An arginine on one of the target's helices was the most distinctive residue of this site, offering the starting binder both a positive charge to pair with and a long aliphatic stem to lie against. The target was a winged helix-turn-helix transcriptional regulator from the PVC group, possibly one domain of it, and the binder was a 65-residue minibinder. All structures and binding effects described here are model predictions, not experimental findings.

Target sequence: MPSRPQLNPTLWRTCRVLSGRIRLQLLRQLHDAPGQCVSALAERVGIGISDASQELRRIQSRGLLRPEHQGVRLVYRLKSDPQVASAAPLLQALHSAFLHYPPEQDAAMAPIATGLAHERRIALVRELLKSDSAFSNLRQATRFSPAVASRHLLILETCGWVRRSRRTWSLQIPDHPLARALVKLLSTS

Starting binder: MSEREERRRDRRILRRLLEQVFRPGTADIDDFLDAMSPGARDRALRLYLRVIRGEITEEEAVARL

The predicted pose of the binder on its target:
């Protein structure tokens, strides 16, 4: 058997962060106007300051932003952490999406990220990257129960990542920079 | 447990799952769905995804379960 692509085994955690609509709004704000403090960000996305601080820490934990001191203020900028290998390509995809789509379309990234926001769904997608597969082959390759495999295939299908034709499941890549970056990350070590 | 009691419990579980969409949580969707009645799991998942896509509200999803 070929060696499993490995590395950044926490990509699904980054997808969980990107699945949050408030976190996508915060990312858009920092793209459009870098160097905002938490109170300005909270006001602009319409949440409490404590909630904004927690959401920014979650985005930071995935290496997608950096707090910086500007005098006595703490401000935030989108900047990839080189210790998080997925961060740079995902920030480039976010940059491309924010440049090409208006803010009203940022929410479309939520289902794209949701589809891959689970290690079991990433496992299914990795199998489908190798080849189209019947349900039984996917279960054999992943060792998931029928209920678990069916549940996660339904989520993937609803999020636009897979489709079924008769007994065959196949990968379907959403037409979006975020989805293309995620597929590239899943295809490499 | 009666069907009525099962529906109430399943609605509470769906409400908790939906709270994780808008607040940072560590809960695994598999844990929420496995706690539900088996007959409700597919419907709950479909309602959850409609909330995620912005097609319906959290309250609409719970009411429809």
């Amino acid at each position: 058997m070929p060696s499993r692509p490995q590395l950044n085994p926490t990509l699904w955690r980054t997808c969980r962060v990107l699945s949050g609509r408030i976190r996508l709004q915060l990312l858009r704000q920092l793209h459009d106007a870098p160097g905002q403090c938490v109170s300005a960000l909270a006001e602009r996305v319409g949440i409490g300051i404590s909630d904004a601080s927690q959401e920014l820490r979650r985005i930071q934990s995935r290496g997608l932003l950096r707090p910086e001191h500007q005098g006595v203020r703490l401000v935030y900028r989108l900047k990839s952490d080189p210790q998080v290998a997925s961060a740079a390509p995902l920030l480039q995809a976010l940059h491309s999406a924010f440049l090409h789509y208006p803010p009203e379309q940022d929410a479309a990234m939520a289902p794209i990220a949701t589809g891959l926001a689970h290690e079991r769904r990433i496992a299914l997608v990795r199998e489908l990257l190798k080849s189209d597969s019947a349900f039984s082959n996917l279960r054999q390759a992943t060792r998931f129960s029928p209920a678990v495999a069916s549940r996660h295939l339904l989520i993937l299908e609803t999020c636009g990542w897979v489709r079924r034709s008769r007994r065959t499941w196949s990968l379907q890549i959403p037409d979006h920079p975020l989805a293309r970056a995620l597929v590239k990350l899943l295809s490499t070590s | 447990m009666s069907e009525r009691e099962e529906r109430r419990r399943d609605r509470r579980i769906l409400r908790r799952l939906l709270e994780q969409v808008f607040r940072p949580g560590t809960a695994d969707i598999d844990d929420f769905l496995d706690a539900m009645s088996p007959g409700a799991r597919d419907r709950a998942l479909r309602l959850y995804l409609r909330v995620i896509r912005g097609e319906i509200t959290e309250e609409e999803a719970v009411a429809r379960l």

That arginine, the target's R151, formed salt bridges with D30 and D34 of the binder's second helix and lay against its L33 and L45. D30 also reached the target's R120, H118 and H152, while the binder's loop residue D28 hydrogen-bonded to H118. In the binder's third helix, L45, R46, L49 and R53 covered the target's L154, I155 and T158. Every change below was made to the binder, starting from the best design so far.

The first candidate, P24→A/R41→N, was predicted to bind worse than the start. At the end of the first helix, P24 had only brushed the target, whereas A24 made a backbone hydrogen bond to the target's R23. In the third helix, N41 lost the faint contact of R41 with the target's R151. The binder shifted, and the contacts offered no clear reason for the decline.

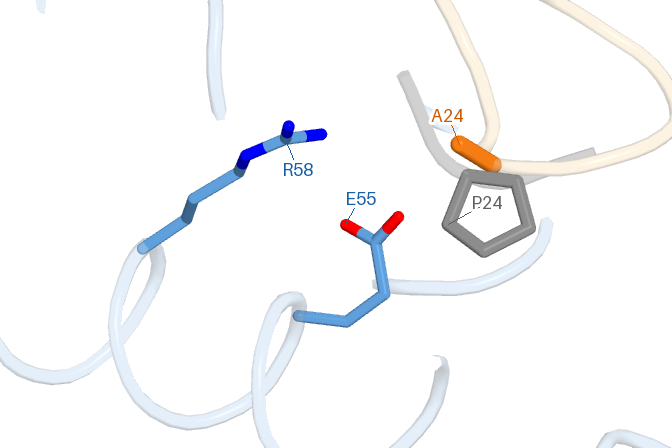
P24→A near target E55 and R58, with the old binder laid onto the new pose; in all close-ups the old side chain is gray, the new one orange and target residues blue. These views use one predicted model apiece and draw its polar contacts as dashes; the text goes by what most predictions agree on, which may be fewer bonds.

With T26→S/D42→E, the binder was predicted to bind better. Loop position 26 traded a glancing contact with the target's R16 for one with R58. In the third helix, D42 had made no lasting contact, but E42 rested against the target's L154, plausibly thanks to its extra methylene. The pose also moved, bringing the binder's V21 and P24 against the target. Neither change could be credited alone, and both were carried forward.

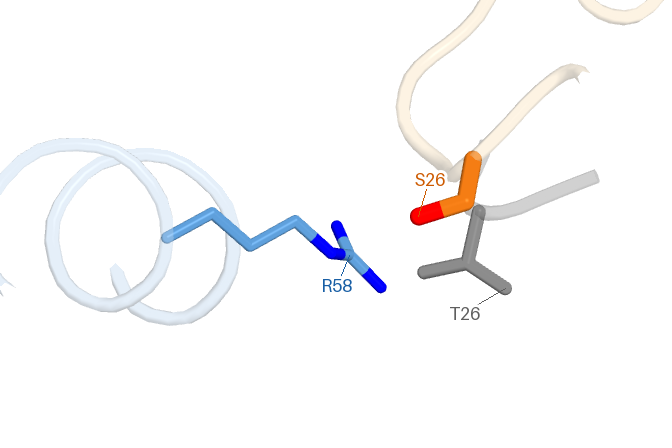
T26→S near target R58, with the old binder laid onto the new pose.

L45→M/R53→E gave a candidate predicted to bind worse than the best design so far. L45 had covered the target's L154, I155 and T158, while the unbranched methionine met only T158. R53 had donated a hydrogen bond to the backbone of T158, which a glutamate carboxylate cannot do, and E53 merely grazed the target's P111. Either loss could have mattered.

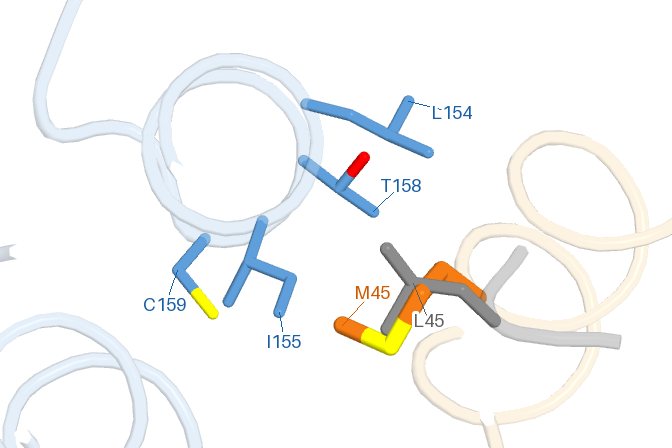
L45→M beside target L154, I155, T158 and C159.

The loop changes S26→E/D28→Q were predicted to make binding far worse. S26 had lain at the edge of the target's R58, and D28 had formed a salt bridge with its R16. Glutamine would remove that charge pairing, but the candidate could not be placed reliably on the target, so its new contacts were unknown.

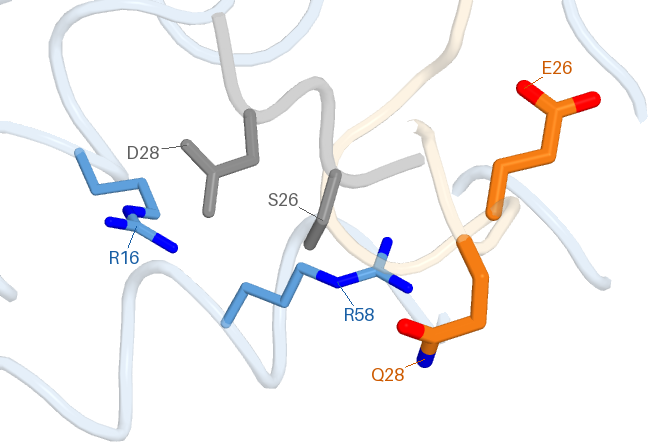
S26→E/D28→Q near target R16 and R58, with the variant laid onto the earlier pose.

R23→H/Y48→L was also predicted to bind far worse. The binder's R23, in the first helix, had only skimmed the target's I22, and its Y48, in the third, had skimmed T114. No dependable pose emerged, and such slight contacts did not explain the result.

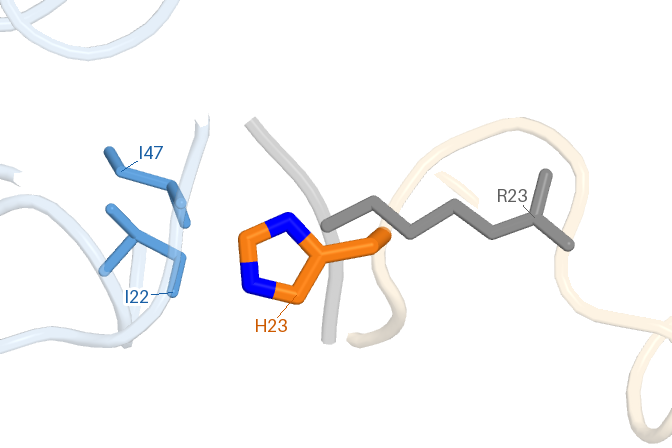
R23→H near target I22 and I47, with the variant laid onto the earlier pose.

For R23→F/R46→W, the prediction was again far worse binding. Aromatic rings replaced two binder arginines at the fringe of the interface, R23 by the target's I22 and R46 by its L154 and T158. The placement of the binder became uncertain, leaving no evidence that the rings had found those hydrophobic neighbours.

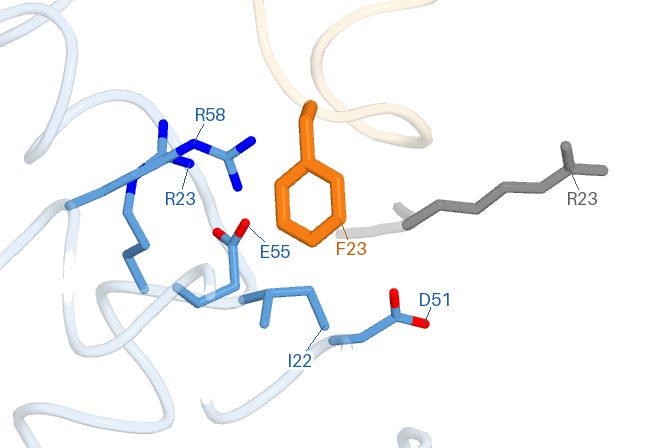
R23→F near target I22, R23, D51, E55 and R58, with the variant laid onto the earlier pose.

The candidate carrying P24→D/I52→W was predicted to bind better. P24 had rested on the target's I47, D51 and E55. D24 instead made a backbone hydrogen bond to the target's R23 and a salt bridge with R58, although it sat near the like charge of E55. In the third helix, I52 had contacted the target's R21 and P111, whereas the broad tryptophan ring spread over P111, T114, T158 and C159. As the binder shifted, its D28 and D30 gained hydrogen bonds to the target's H118, and its I29 settled on I155. Both changes were kept, their separate contributions unresolved.

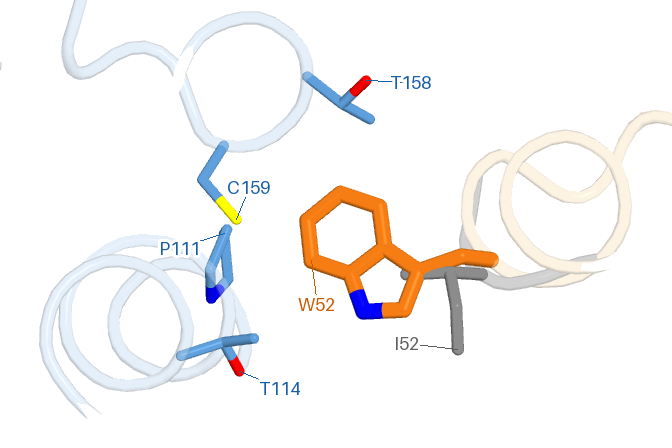
I52→W among target P111, T114, T158 and C159, with the old binder laid onto the new pose.

Against this new best design, L33→E/L45→F was predicted to bind far worse. E33 turned a packing contact with the target's R151 into a salt bridge, and F45 met the same target residues as leucine had. Elsewhere, the binder's D24 lost the target's R58, and D28 exchanged H118 for R121. With the binder's D30 and D34 already close by, another carboxylate may have been worth less than a nonpolar cover for the arginine's stem.

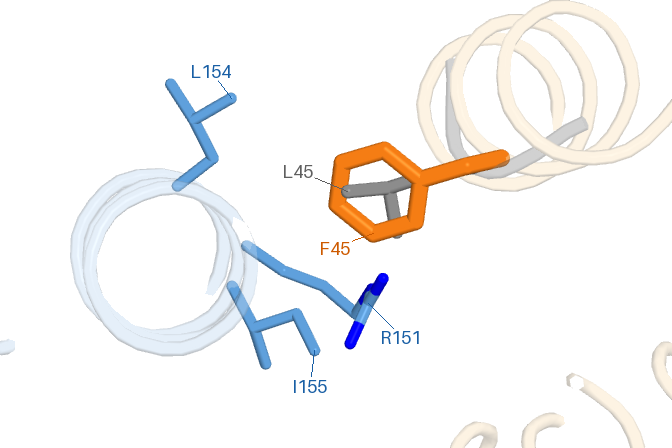
L45→F beside target R151, L154 and I155.

On its own, D24→E led to far worse predicted binding. The charge was unchanged, yet E24 lost both the backbone hydrogen bond to the target's R23 and the salt bridge with R58. The binder moved, separating its D28, I29 and D30 from the target's H118, I155 and R120, respectively. Side-chain length therefore appeared to matter here, perhaps because the shorter aspartate helped shape the start of the loop.

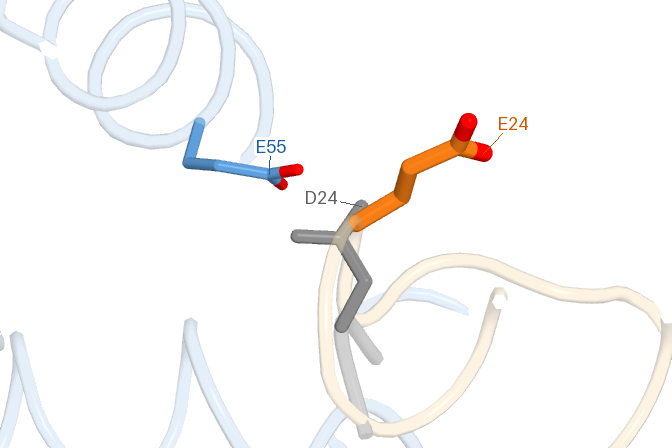
D24→E near target E55, with the old binder laid onto the new pose.

D28→E/D34→N was predicted to bind far worse. D28 had hydrogen-bonded to the target's H118 and lain against it, but the longer E28 found no stable partner. N34 still reached the target's R151, with a neutral hydrogen bond in place of the salt bridge. The pose shifted as well. Both chemically conservative changes had given up a specific interaction.

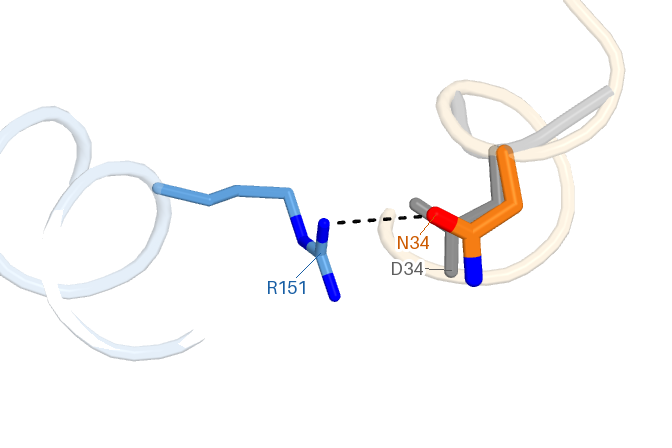
D34→N beside target R151, with the old binder laid onto the new pose.

Far worse binding was predicted for D24→S/I29→T. Serine preserved the backbone hydrogen bond to the target's R23 but not the salt bridge with R58. In the second helix, the smaller, more polar T29 no longer reached the target's I155. The binder's D28 also lost its hydrogen bond to H118, suggesting that the disturbance extended into the loop.

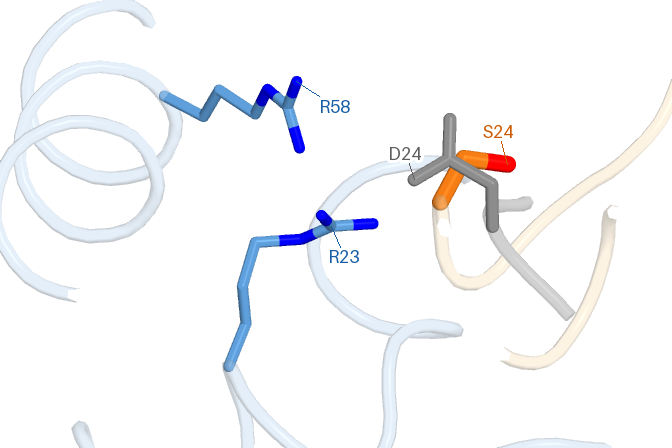
D24→S near target R23 and R58.

The pair I29→L/L49→R yielded a candidate predicted to bind far worse. L29 lay against the target's T114 instead of I155. L49 had covered the target's L154 and T158, whereas R49 kept only T158 and brought a charge to a largely nonpolar patch. In the shifted pose, the binder's D28 and D30 both lost their hydrogen bonds to the target's H118.

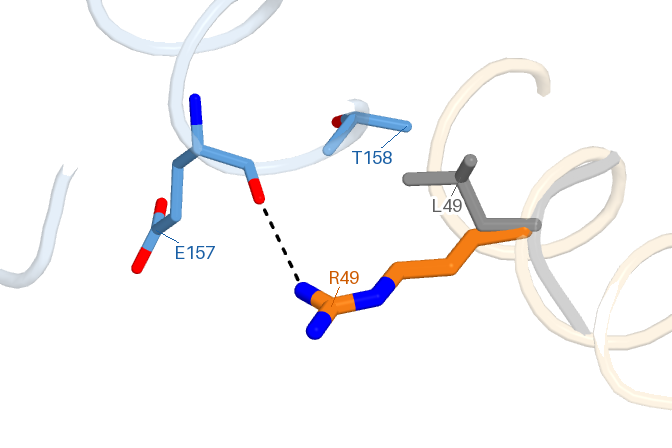
L49→R near target E157 and T158, with the old binder laid onto the new pose.

S26→G alone was predicted to bind far worse. Serine had made only passing contact with the target's R16 and R58, and glycine only brushed T114. However, the binder moved, and its D28 and D30 left the target's H118 for salt bridges with R16 and R121. Glycine's backbone freedom may have loosened the loop that positioned these aspartates.

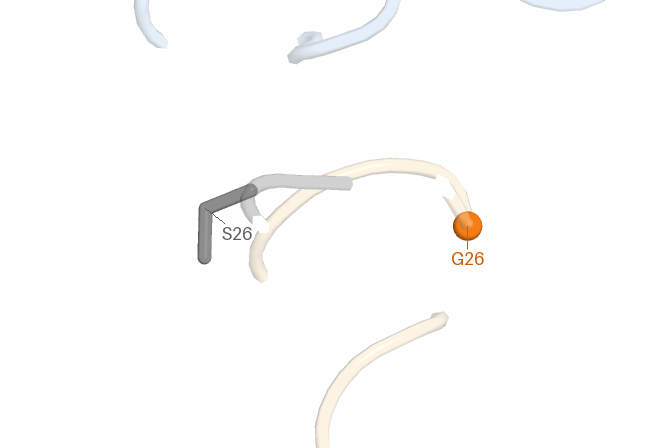
S26→G, with the old binder laid onto the new pose and no target residue close enough to draw.

With L45→T, predicted binding became far worse. Leucine had spanned the target's R151, L154 and I155, while threonine scarcely reached R151, and the binder's D34 lost its salt bridge to that arginine. This isolated change suggested that a short, polar side chain could not fill the hydrophobic site.

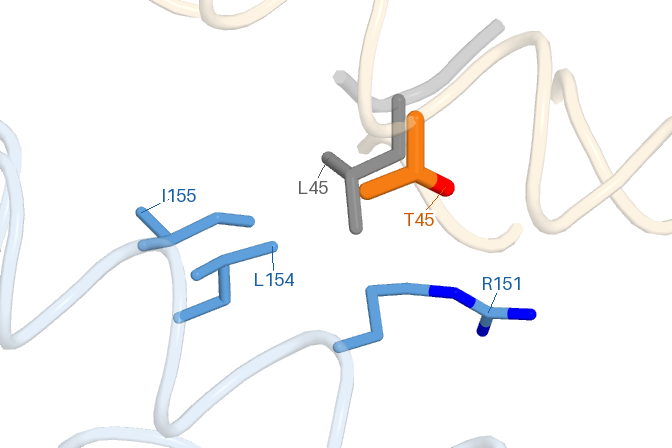
L45→T beside target R151, L154 and I155.

A27→E/R53→Y produced a candidate predicted to bind far worse. The binder's loop residue A27 had been in slight contact with the target's R16, and R53 had rested on its T158. A glutamate might have been expected to suit the nearby arginine, but no trustworthy pose was obtained, and the cause remained open.

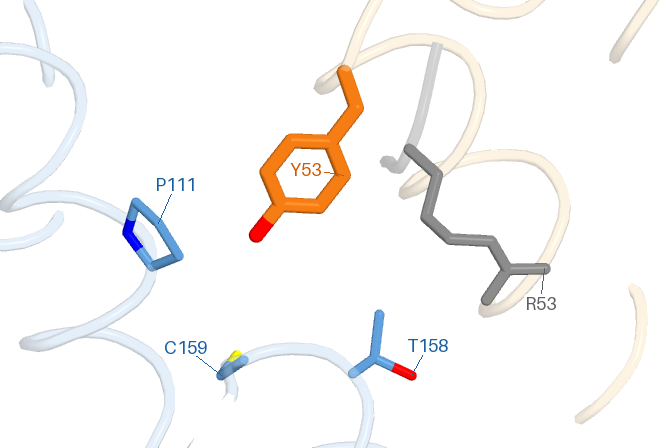
R53→Y near target P111, T158 and C159.

The single change W52→S was predicted to bind far worse. Tryptophan had covered the target's P111, T114, T158 and C159, while serine made only marginal contacts with R21, A107, A110 and P111. The small side chain probably left too much of this surface uncovered.

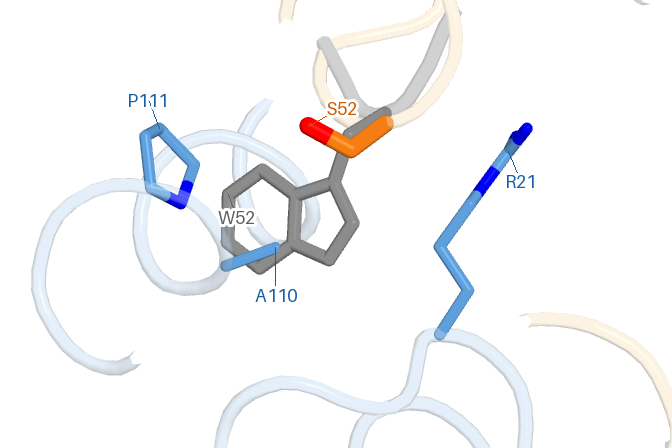
W52→S near target R21, A110 and P111, with the old binder laid onto the new pose.

At the same position, W52→R was predicted to bind far better. Arginine gave up the target's P111 and C159 but still lay against T114 and T158. The binder's L49 gained contact with I155, and its R53 gained a hydrogen bond to T158. Meanwhile, D24 lost both its salt bridge with the target's R58 and its unfavorable proximity to E55. A long, flexible side chain may have reached the two threonines while letting the third helix settle better, although the contacts did not fully explain so large a gain. The change was retained.

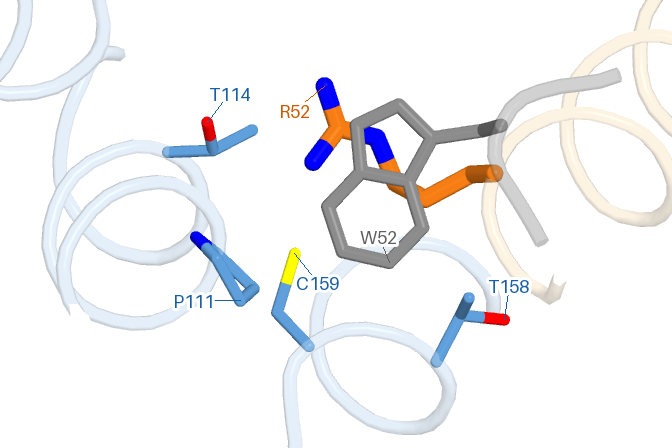
W52→R among target P111, T114, T158 and C159.

D34→P/L45→F was predicted to bind worse than the best design so far. Proline removed the salt bridge with the target's R151 and, lacking an amide hydrogen, may have strained the second helix. F45 added the target's L154 to leucine's contacts with R151 and I155, but the binder's I29 lost I155, its L49 lost T158, and its D28 traded H118 for R121.

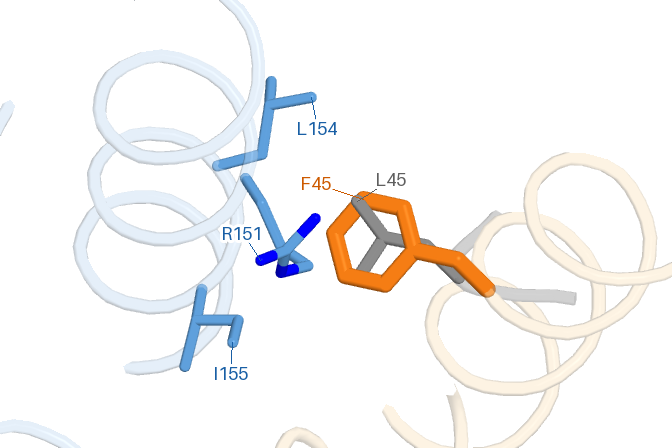
L45→F, here made alongside D34→P, beside target R151, L154 and I155.

The best design overall thus differed from the start by P24→D/T26→S/D42→E/I52→R. It was predicted to bind far better than the starting binder, with a confidently modelled interface.

Final binder: MSEREERRRDRRILRRLLEQVFRDGSADIDDFLDAMSPGARERALRLYLRVRRGEITEEEAVARL

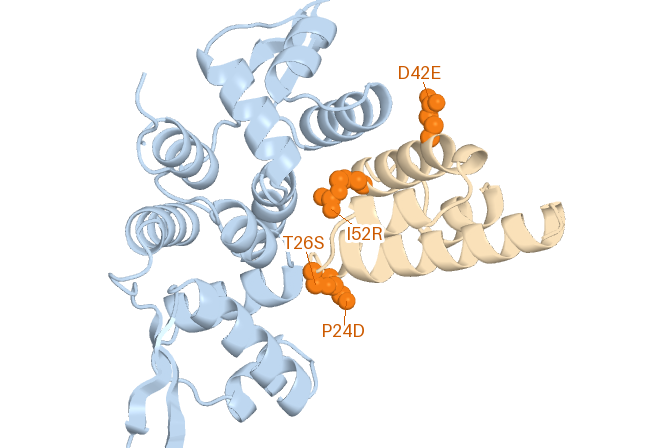
The whole final complex, with the target pale blue, the binder pale orange and side chains that differ from the start as orange spheres.

For this target, the predictions favored an acidic cluster beside a hydrophobic face. The binder's D30, never varied, engaged the target's H118, R120, R151 and H152, supported by D28 at H118 and D34 at R151. The binder's I29, L33, L45 and L49 supplied aliphatic cover for the target's L154, I155, T158 and the stem of R151. Position 52 favored a side chain long enough to reach the target's T114 and T158, with arginine preferred to tryptophan, and the binder's R53 added a hydrogen bond to T158. Around the loop, the favored residues were aspartate at 24 and serine at 26, with the backbones of D24 and G25 bonding to the target's R23.

The predictions argued most directly against glutamate at binder position 24, glycine at 26, threonine at 45 and serine at 52, each tested alone. Paired changes also counselled against charges in the hydrophobic face and against altering D28 or D34. New salt bridges were a poor guide, since several candidates that gained one while losing a hydrogen bond to the target's H118 were predicted to bind worse.